# Side-chain replacements in an antibody against ribonuclease P protein component 1

Target, ribonuclease P protein component 1: MKISPDNLIYHDLIGLKVEVINSTDPTQIGVHGTVIDETKNMLIILKEDGKIKKIPKKNCIFKFYIPQVVIVNGKDITYDPAERLKRIQRRRVYASKY

Starting Fv, with heavy (HC) and light (LC) chains each numbered sequentially: VH: QVQLQESGPGLVKPSETLSLTCTVSGFLDSMHGLHWVRQAPGKGLEWLGVIWINGSTNYNTPFTSRLTISVDTSKNQFSLKLSSVTAADTAVYYCARGIAYVLEHWGQGTLVTVSS VL: EIVLTQSPDFQSVTPKEKVTITCRASQSVYIDLHWYQQKPDQSPKLLIKHAAFPQSGIPSRFSGSGSGTDFTLTINSLEAEDAATYYCQQDYNNTVTFGQGTKLEIK

All structures and changes in binding described here were predicted, not measured.

Round 1. HC A100M came out level with the starting design in the prediction. In CDR-H3, alanine had only grazed target Tyr65, whereas the longer methionine packed against it. The added contact brought no clear advantage, and the starting design remained the parent sequence, the best so far and the basis for the next round.

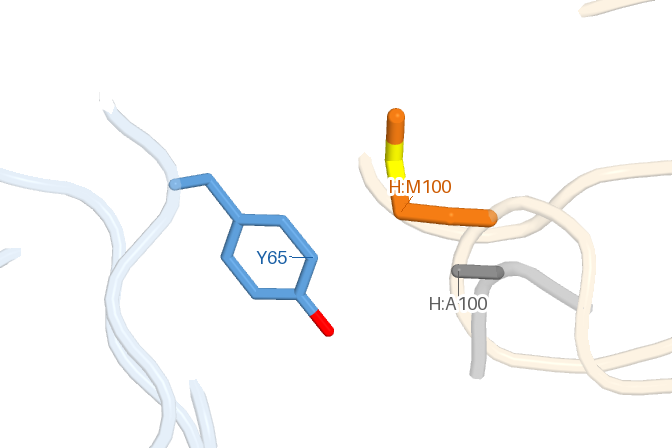
HC A100M beside target Tyr65, with the old side chain gray, the new one orange and the target blue. The close-ups each come from a single predicted structure, whose polar contacts are dashed; the description keeps to bonds found in a majority of the models.

Round 2. HC D29T/A100M with LC F53L fell behind in the prediction. HC Asp29 had hydrogen-bonded to target His32, and LC Phe53 had rested on target Ile21, Asn22 and Ile61. The variant could not be placed reliably, so disruption of those contacts is only a possible explanation.

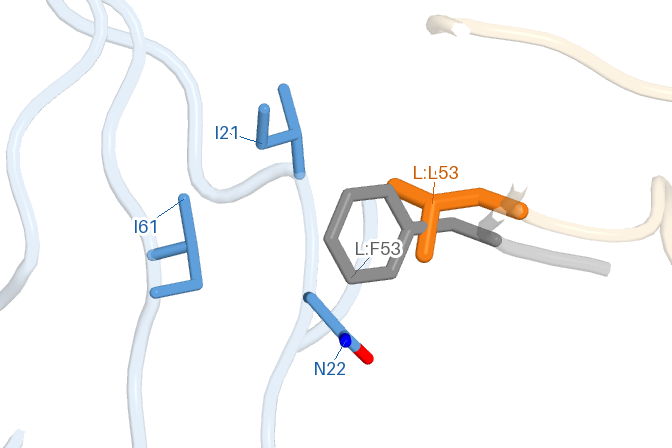
LC F53L with target Ile21, Asn22 and Ile61.

Round 3. With HC W52F, the prediction was essentially a tie, and the parent sequence stood. Neither aromatic side chain at this CDR-H2 position made lasting contact with the target. A hydrogen bond appeared between HC Ser30 and target Lys17, without evident benefit.

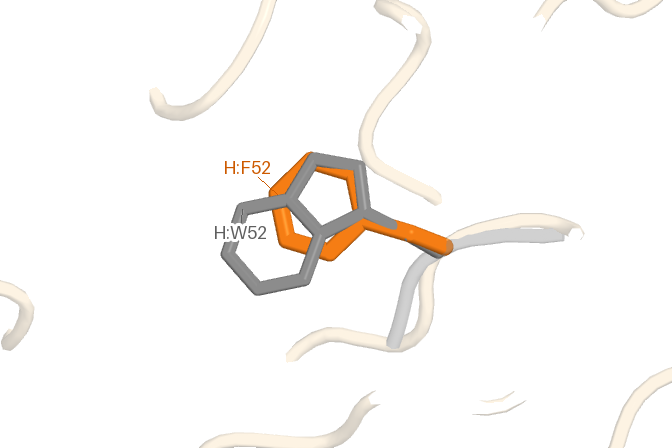
HC W52F, with no target residue near enough to draw.

Round 4. The prediction put HC S30R with LC D32P/H50T behind the parent sequence. The replacements removed two hydrogen-bonding side chains, HC Ser30 at target Glu48 and LC His50 at target Lys63, and put a backbone-restricting proline in CDR-L1. Any of these might have hurt, but no dependable binding geometry emerged to show which.

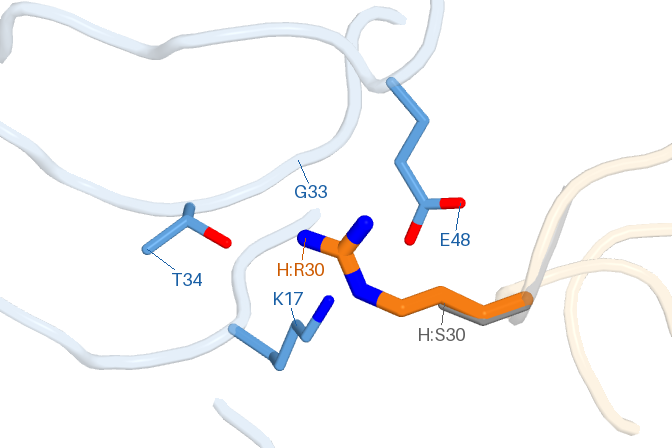
HC S30R overlaid on the parent sequence's pose, with target Lys17, Gly33, Thr34 and Glu48.

Round 5. LC Y30D/D32S/Y92V came out behind in the prediction. Neither tyrosine had held a steady contact, and LC Asp32 had only brushed target Lys63 and Val69. With the variant's placement also uncertain, the contacts did not explain the loss.

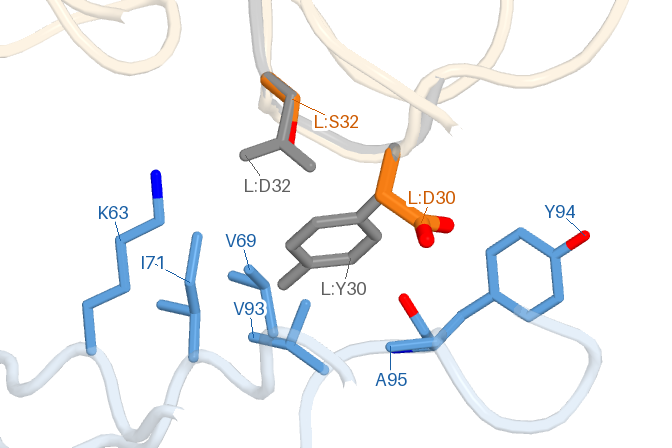
LC Y30D/D32S overlaid on the parent sequence's pose, with target residues including Lys63, Val69 and Ile71.

Round 6. HC W52F with LC P54L/Y92I came out ahead in the prediction and became the parent sequence. None of the three positions touched the target consistently, before or after. Elsewhere, HC Ser30 gained a hydrogen bond to target Lys17, and HC Ala100 settled against target Tyr65. This suggests an indirect adjustment of the fit, which cannot be credited to any one replacement.

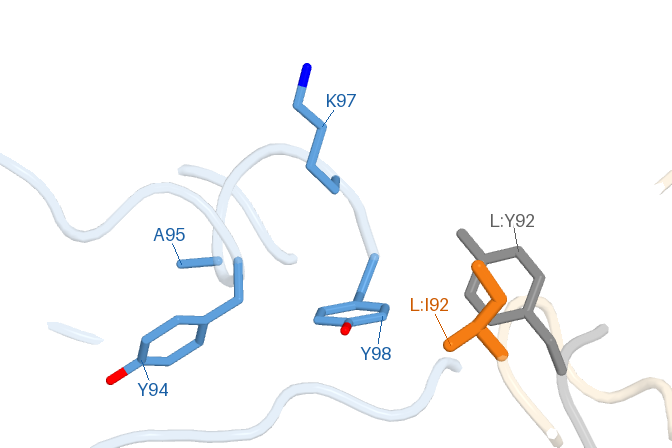
LC Y92I with target Tyr94, Ala95, Lys97 and Tyr98.

Round 7. Combining HC A100M with LC Y30S/N94L moved the design ahead in the prediction, and all three were carried forward. In CDR-L3, Asn94 had scarcely reached target Pro67 and Val69, while leucine packed against target Pro67 and Gln68. Nearby, LC Ile92 gained packing and a backbone-to-backbone hydrogen bond with target Val69. HC Met100 kept the contact with target Tyr65, LC Ser30 grazed target Ile71, and HC Asp29 no longer sat close to the like charge of target Glu48. A better-seated CDR-L3 is a plausible reason for the gain, though the replacements were not separated.

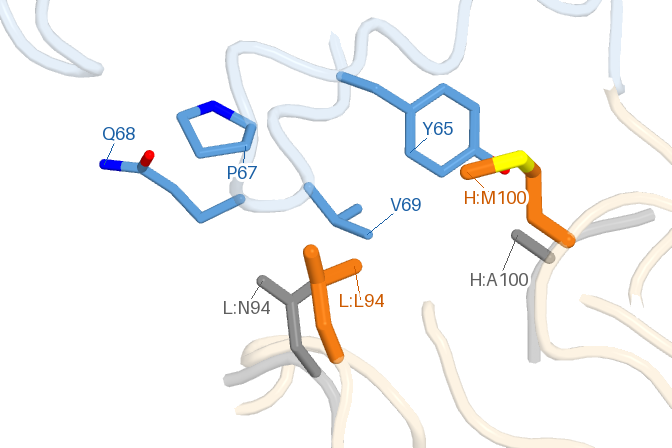
LC N94L and HC A100M with target Tyr65, Pro67, Gln68 and Val69.

Round 8. HC V102I with LC F53Y/D91K landed far behind in the prediction, and no trustworthy pose was found. LC Asp91 had formed a salt bridge with target Lys63, so lysine would turn attraction into repulsion. That seems the likeliest cause, although the milder changes at HC Val102, near the same lysine, and LC Phe53, on target Asn22, may have contributed.

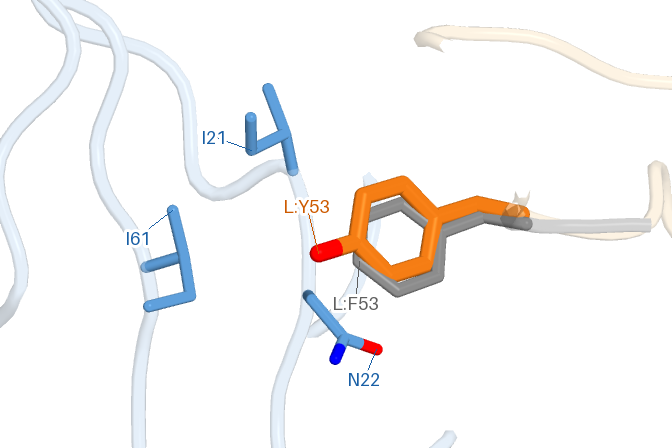
LC F53Y with target Ile21, Asn22 and Ile61.

Round 9. LC D32A finished ahead in the prediction and joined the parent sequence. This CDR-L1 aspartate had by now formed a salt bridge with target Lys63 and packed against target Ile71, whereas alanine merely brushed that isoleucine. Lost contacts alone do not explain a gain. Since target Lys63 also paired with LC Asp91, perhaps a second carboxylate beside a hydrophobic residue cost more in shed water than it returned.

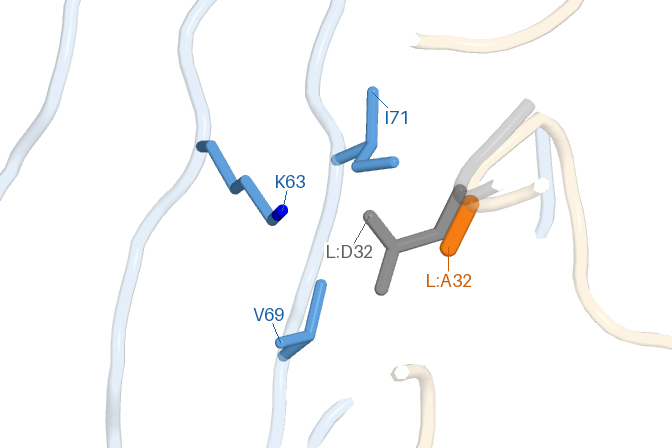
LC D32A with target Lys63, Val69 and Ile71.

Round 10. LC F53V drew level in the prediction and was not kept. In CDR-L2, valine still met target Asn22 but traded target Ile61 for Ile29. LC Ile31 gained contact with target Ile21, while LC Ile92 lost its backbone hydrogen bond to target Val69. Apparently a ring was not essential here.

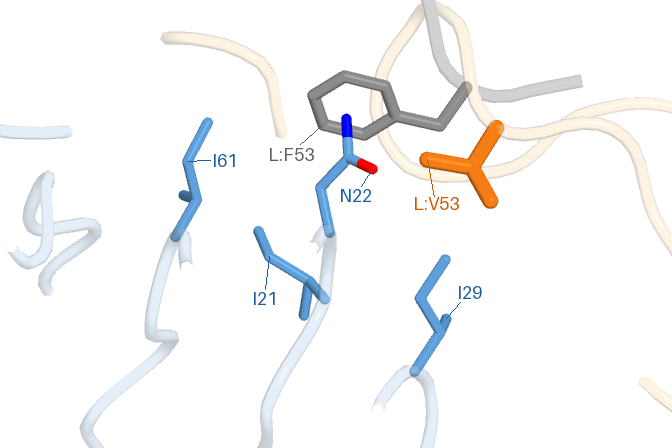
LC F53V with target Ile21, Asn22, Ile29 and Ile61.

Round 11. For HC I99G with LC D91F/I92V, the predicted result was far behind the parent sequence. Glycine removed the HC side chain that had lain against target Glu19 and His32, phenylalanine removed the LC charge paired with target Lys63, and valine shortened the residue on target Val69. The complex could not be modelled with confidence. As in round 8, a large setback accompanied the loss of LC Asp91, without isolating it.

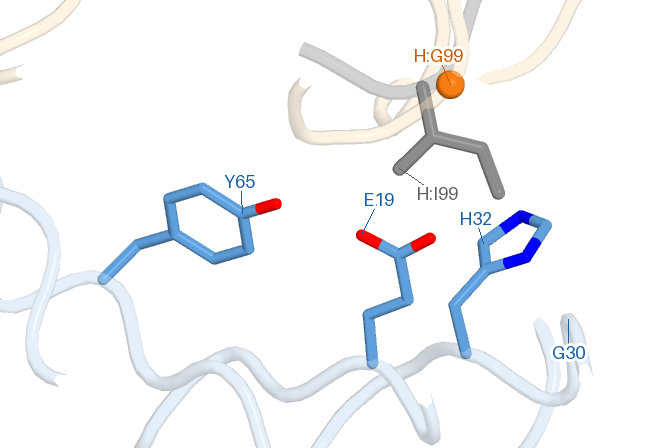
HC I99G overlaid on the parent sequence's pose, with target Glu19, Gly30, His32 and Tyr65.

Round 12. HC I99V with LC I31L/N93R came out about even in the prediction, leaving the parent sequence unchanged. HC Val99 preserved the packing on target Glu19 and His32, and LC Leu31 kept target Ile71 while adding Ile61. LC Arg93 lost asparagine's faint contact with target Gln68, and LC Phe53 shifted from target Asn22 to Ile29. Exchanges among similar aliphatic side chains appeared tolerable.

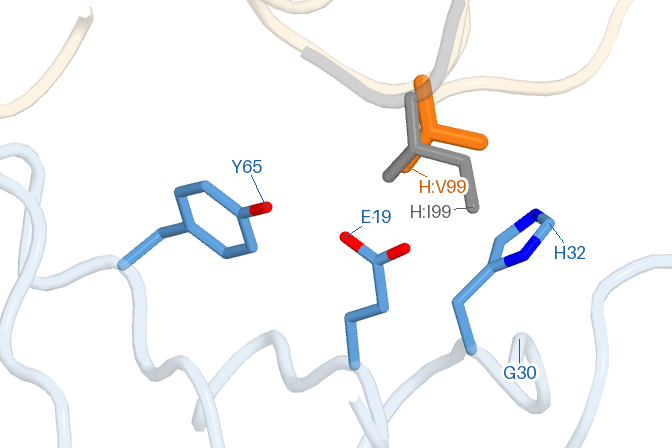
HC I99V with target Glu19, Gly30, His32 and Tyr65.

Round 13. The prediction placed LC I31F/I92Y/L94N behind. The two aromatic residues maintained the existing contacts with target Ile71 and Val69. LC Asn94, however, exchanged leucine's packing on target Pro67 and Gln68 for a hydrogen bond to that proline's backbone. The polar contact may have been a poor substitute, though the bulkier rings could also have mattered.

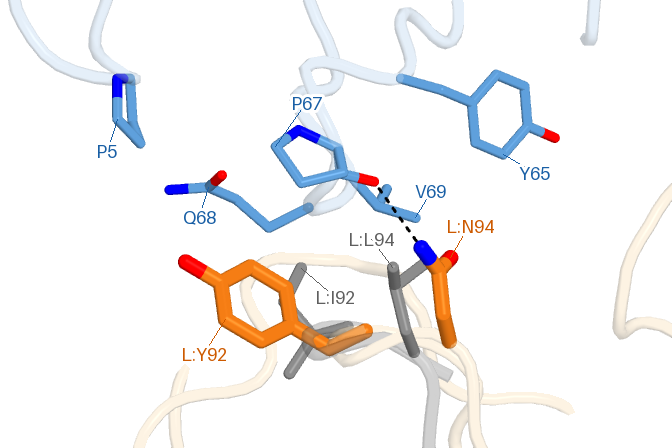
LC I92Y/L94N with target Pro5, Tyr65, Pro67, Gln68 and Val69.

Round 14. On its own, LC L94F came out behind in the prediction. Phenylalanine retained target Pro67 and Gln68 and also reached target Tyr65 and Val69. Touching more residues did not help, which suggests that leucine's size and shape suited this target loop better than a rigid ring.

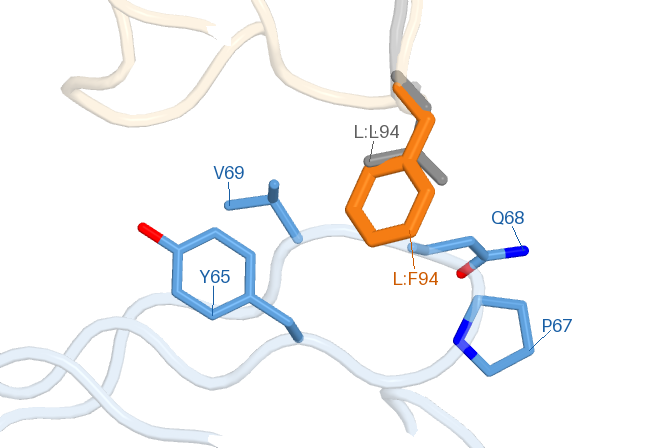
LC L94F with target Tyr65, Pro67, Gln68 and Val69.

Round 15. LC S30G/I92Y/L94G ended behind the parent sequence in the prediction. Neither glycine held on to the target, so the packing on target Pro67 and Gln68 vanished. LC Tyr92 only skimmed target Val69, without the backbone hydrogen bond. Tyrosine had kept that bond in round 13, so glycine may have loosened CDR-L3.

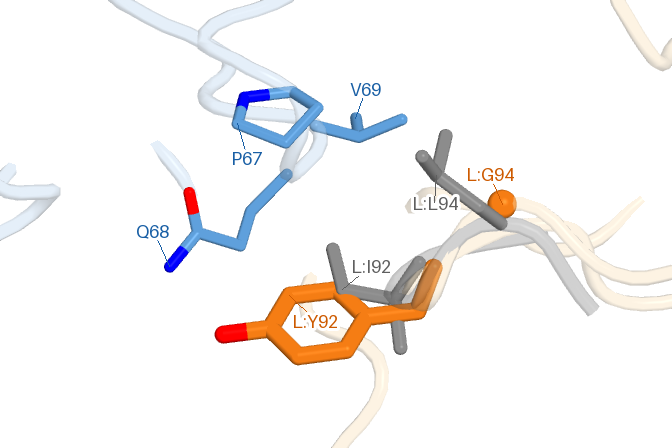
LC I92Y/L94G with target Pro67, Gln68 and Val69.

Round 16. HC L34F was neither ahead nor behind in the prediction and was not adopted. Both side chains at this CDR-H1 position lacked a stable target contact, consistent with the neutral result.

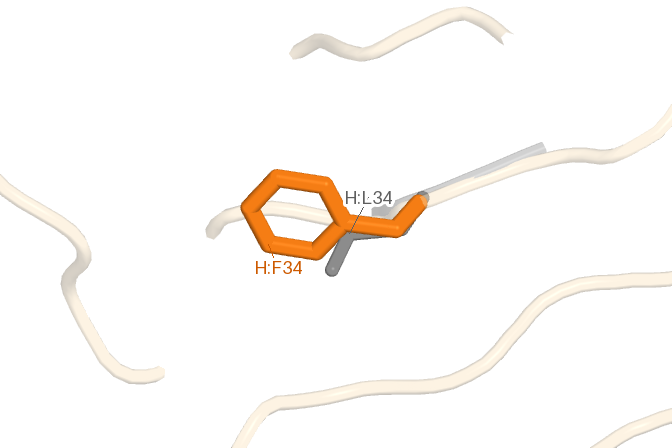
HC L34F, with no target residue within drawing range.

Round 17. HC M31L with LC I31M/H50D came out far behind in the prediction. HC Leu31 kept target Lys17 and His32 but lost methionine's reach to target Gly33 and Tyr65. LC Met31 stayed on target Ile71, while LC Leu94 lost target Gln68. LC Asp50 replaced histidine's hydrogen bond to target Lys63 with a salt bridge and also touched target Ile71, recalling the aspartate removed in round 9. Reduced packing, a costly extra carboxylate or both could account for the drop.

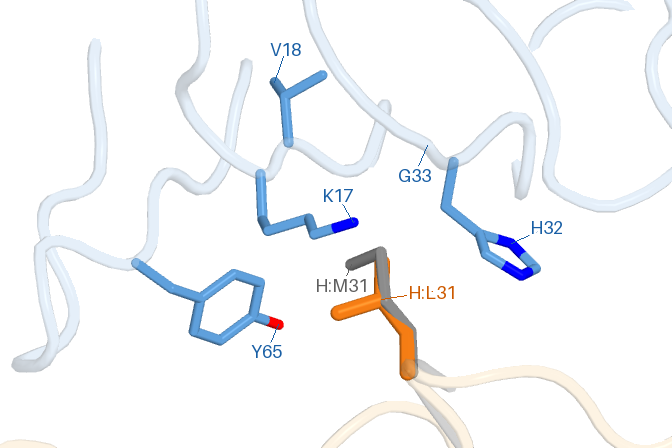
HC M31L with target Lys17, Val18, His32, Gly33 and Tyr65.

The best design was the one from round 9, carrying HC W52F/A100M and LC Y30S/D32A/P54L/Y92I/N94L. It came out far ahead of the start in the prediction, with a confidently modelled interface.

Final sequence: VH: QVQLQESGPGLVKPSETLSLTCTVSGFLDSMHGLHWVRQAPGKGLEWLGVIFINGSTNYNTPFTSRLTISVDTSKNQFSLKLSSVTAADTAVYYCARGIMYVLEHWGQGTLVTVSS VL: EIVLTQSPDFQSVTPKEKVTITCRASQSVSIALHWYQQKPDQSPKLLIKHAAFLQSGIPSRFSGSGSGTDFTLTINSLEAEDAATYYCQQDINLTVTFGQGTKLEIK

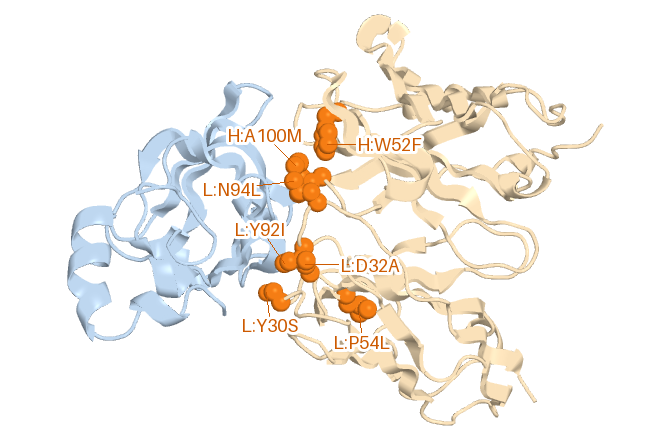
The whole final complex, with the target pale blue, the binder pale orange and side chains that differ from the start as orange spheres.

For this target, the predictions favored moderately sized hydrophobic side chains around a few polar contacts. In the light chain, that meant Leu94 against target Pro67 and Gln68, Ile92 packing and pairing its backbone with target Val69, and an aliphatic residue at position 31 on target Ile71. LC position 53 accepted phenylalanine or valine. Target Lys63 was best served by LC Asp91 and His50, with alanine preferred over aspartate at LC position 32.

In the heavy chain, the favored design kept Phe27 and a hydrogen-bonding Ser30 at target Glu48, Asp29 bonded to target His32, and a long, flexible Met31 spanning target Lys17 to Tyr65. Isoleucine or valine at HC position 99 covered target Glu19 and His32, and HC Met100 lay on target Tyr65.

The predictions disfavored an extra acid beside target Lys63 and phenylalanine at LC position 94. Less certainly, because the evidence came from combined replacements, they disfavored losing LC Asp91, removing established hydrogen-bonding side chains, or trimming packing residues to glycine.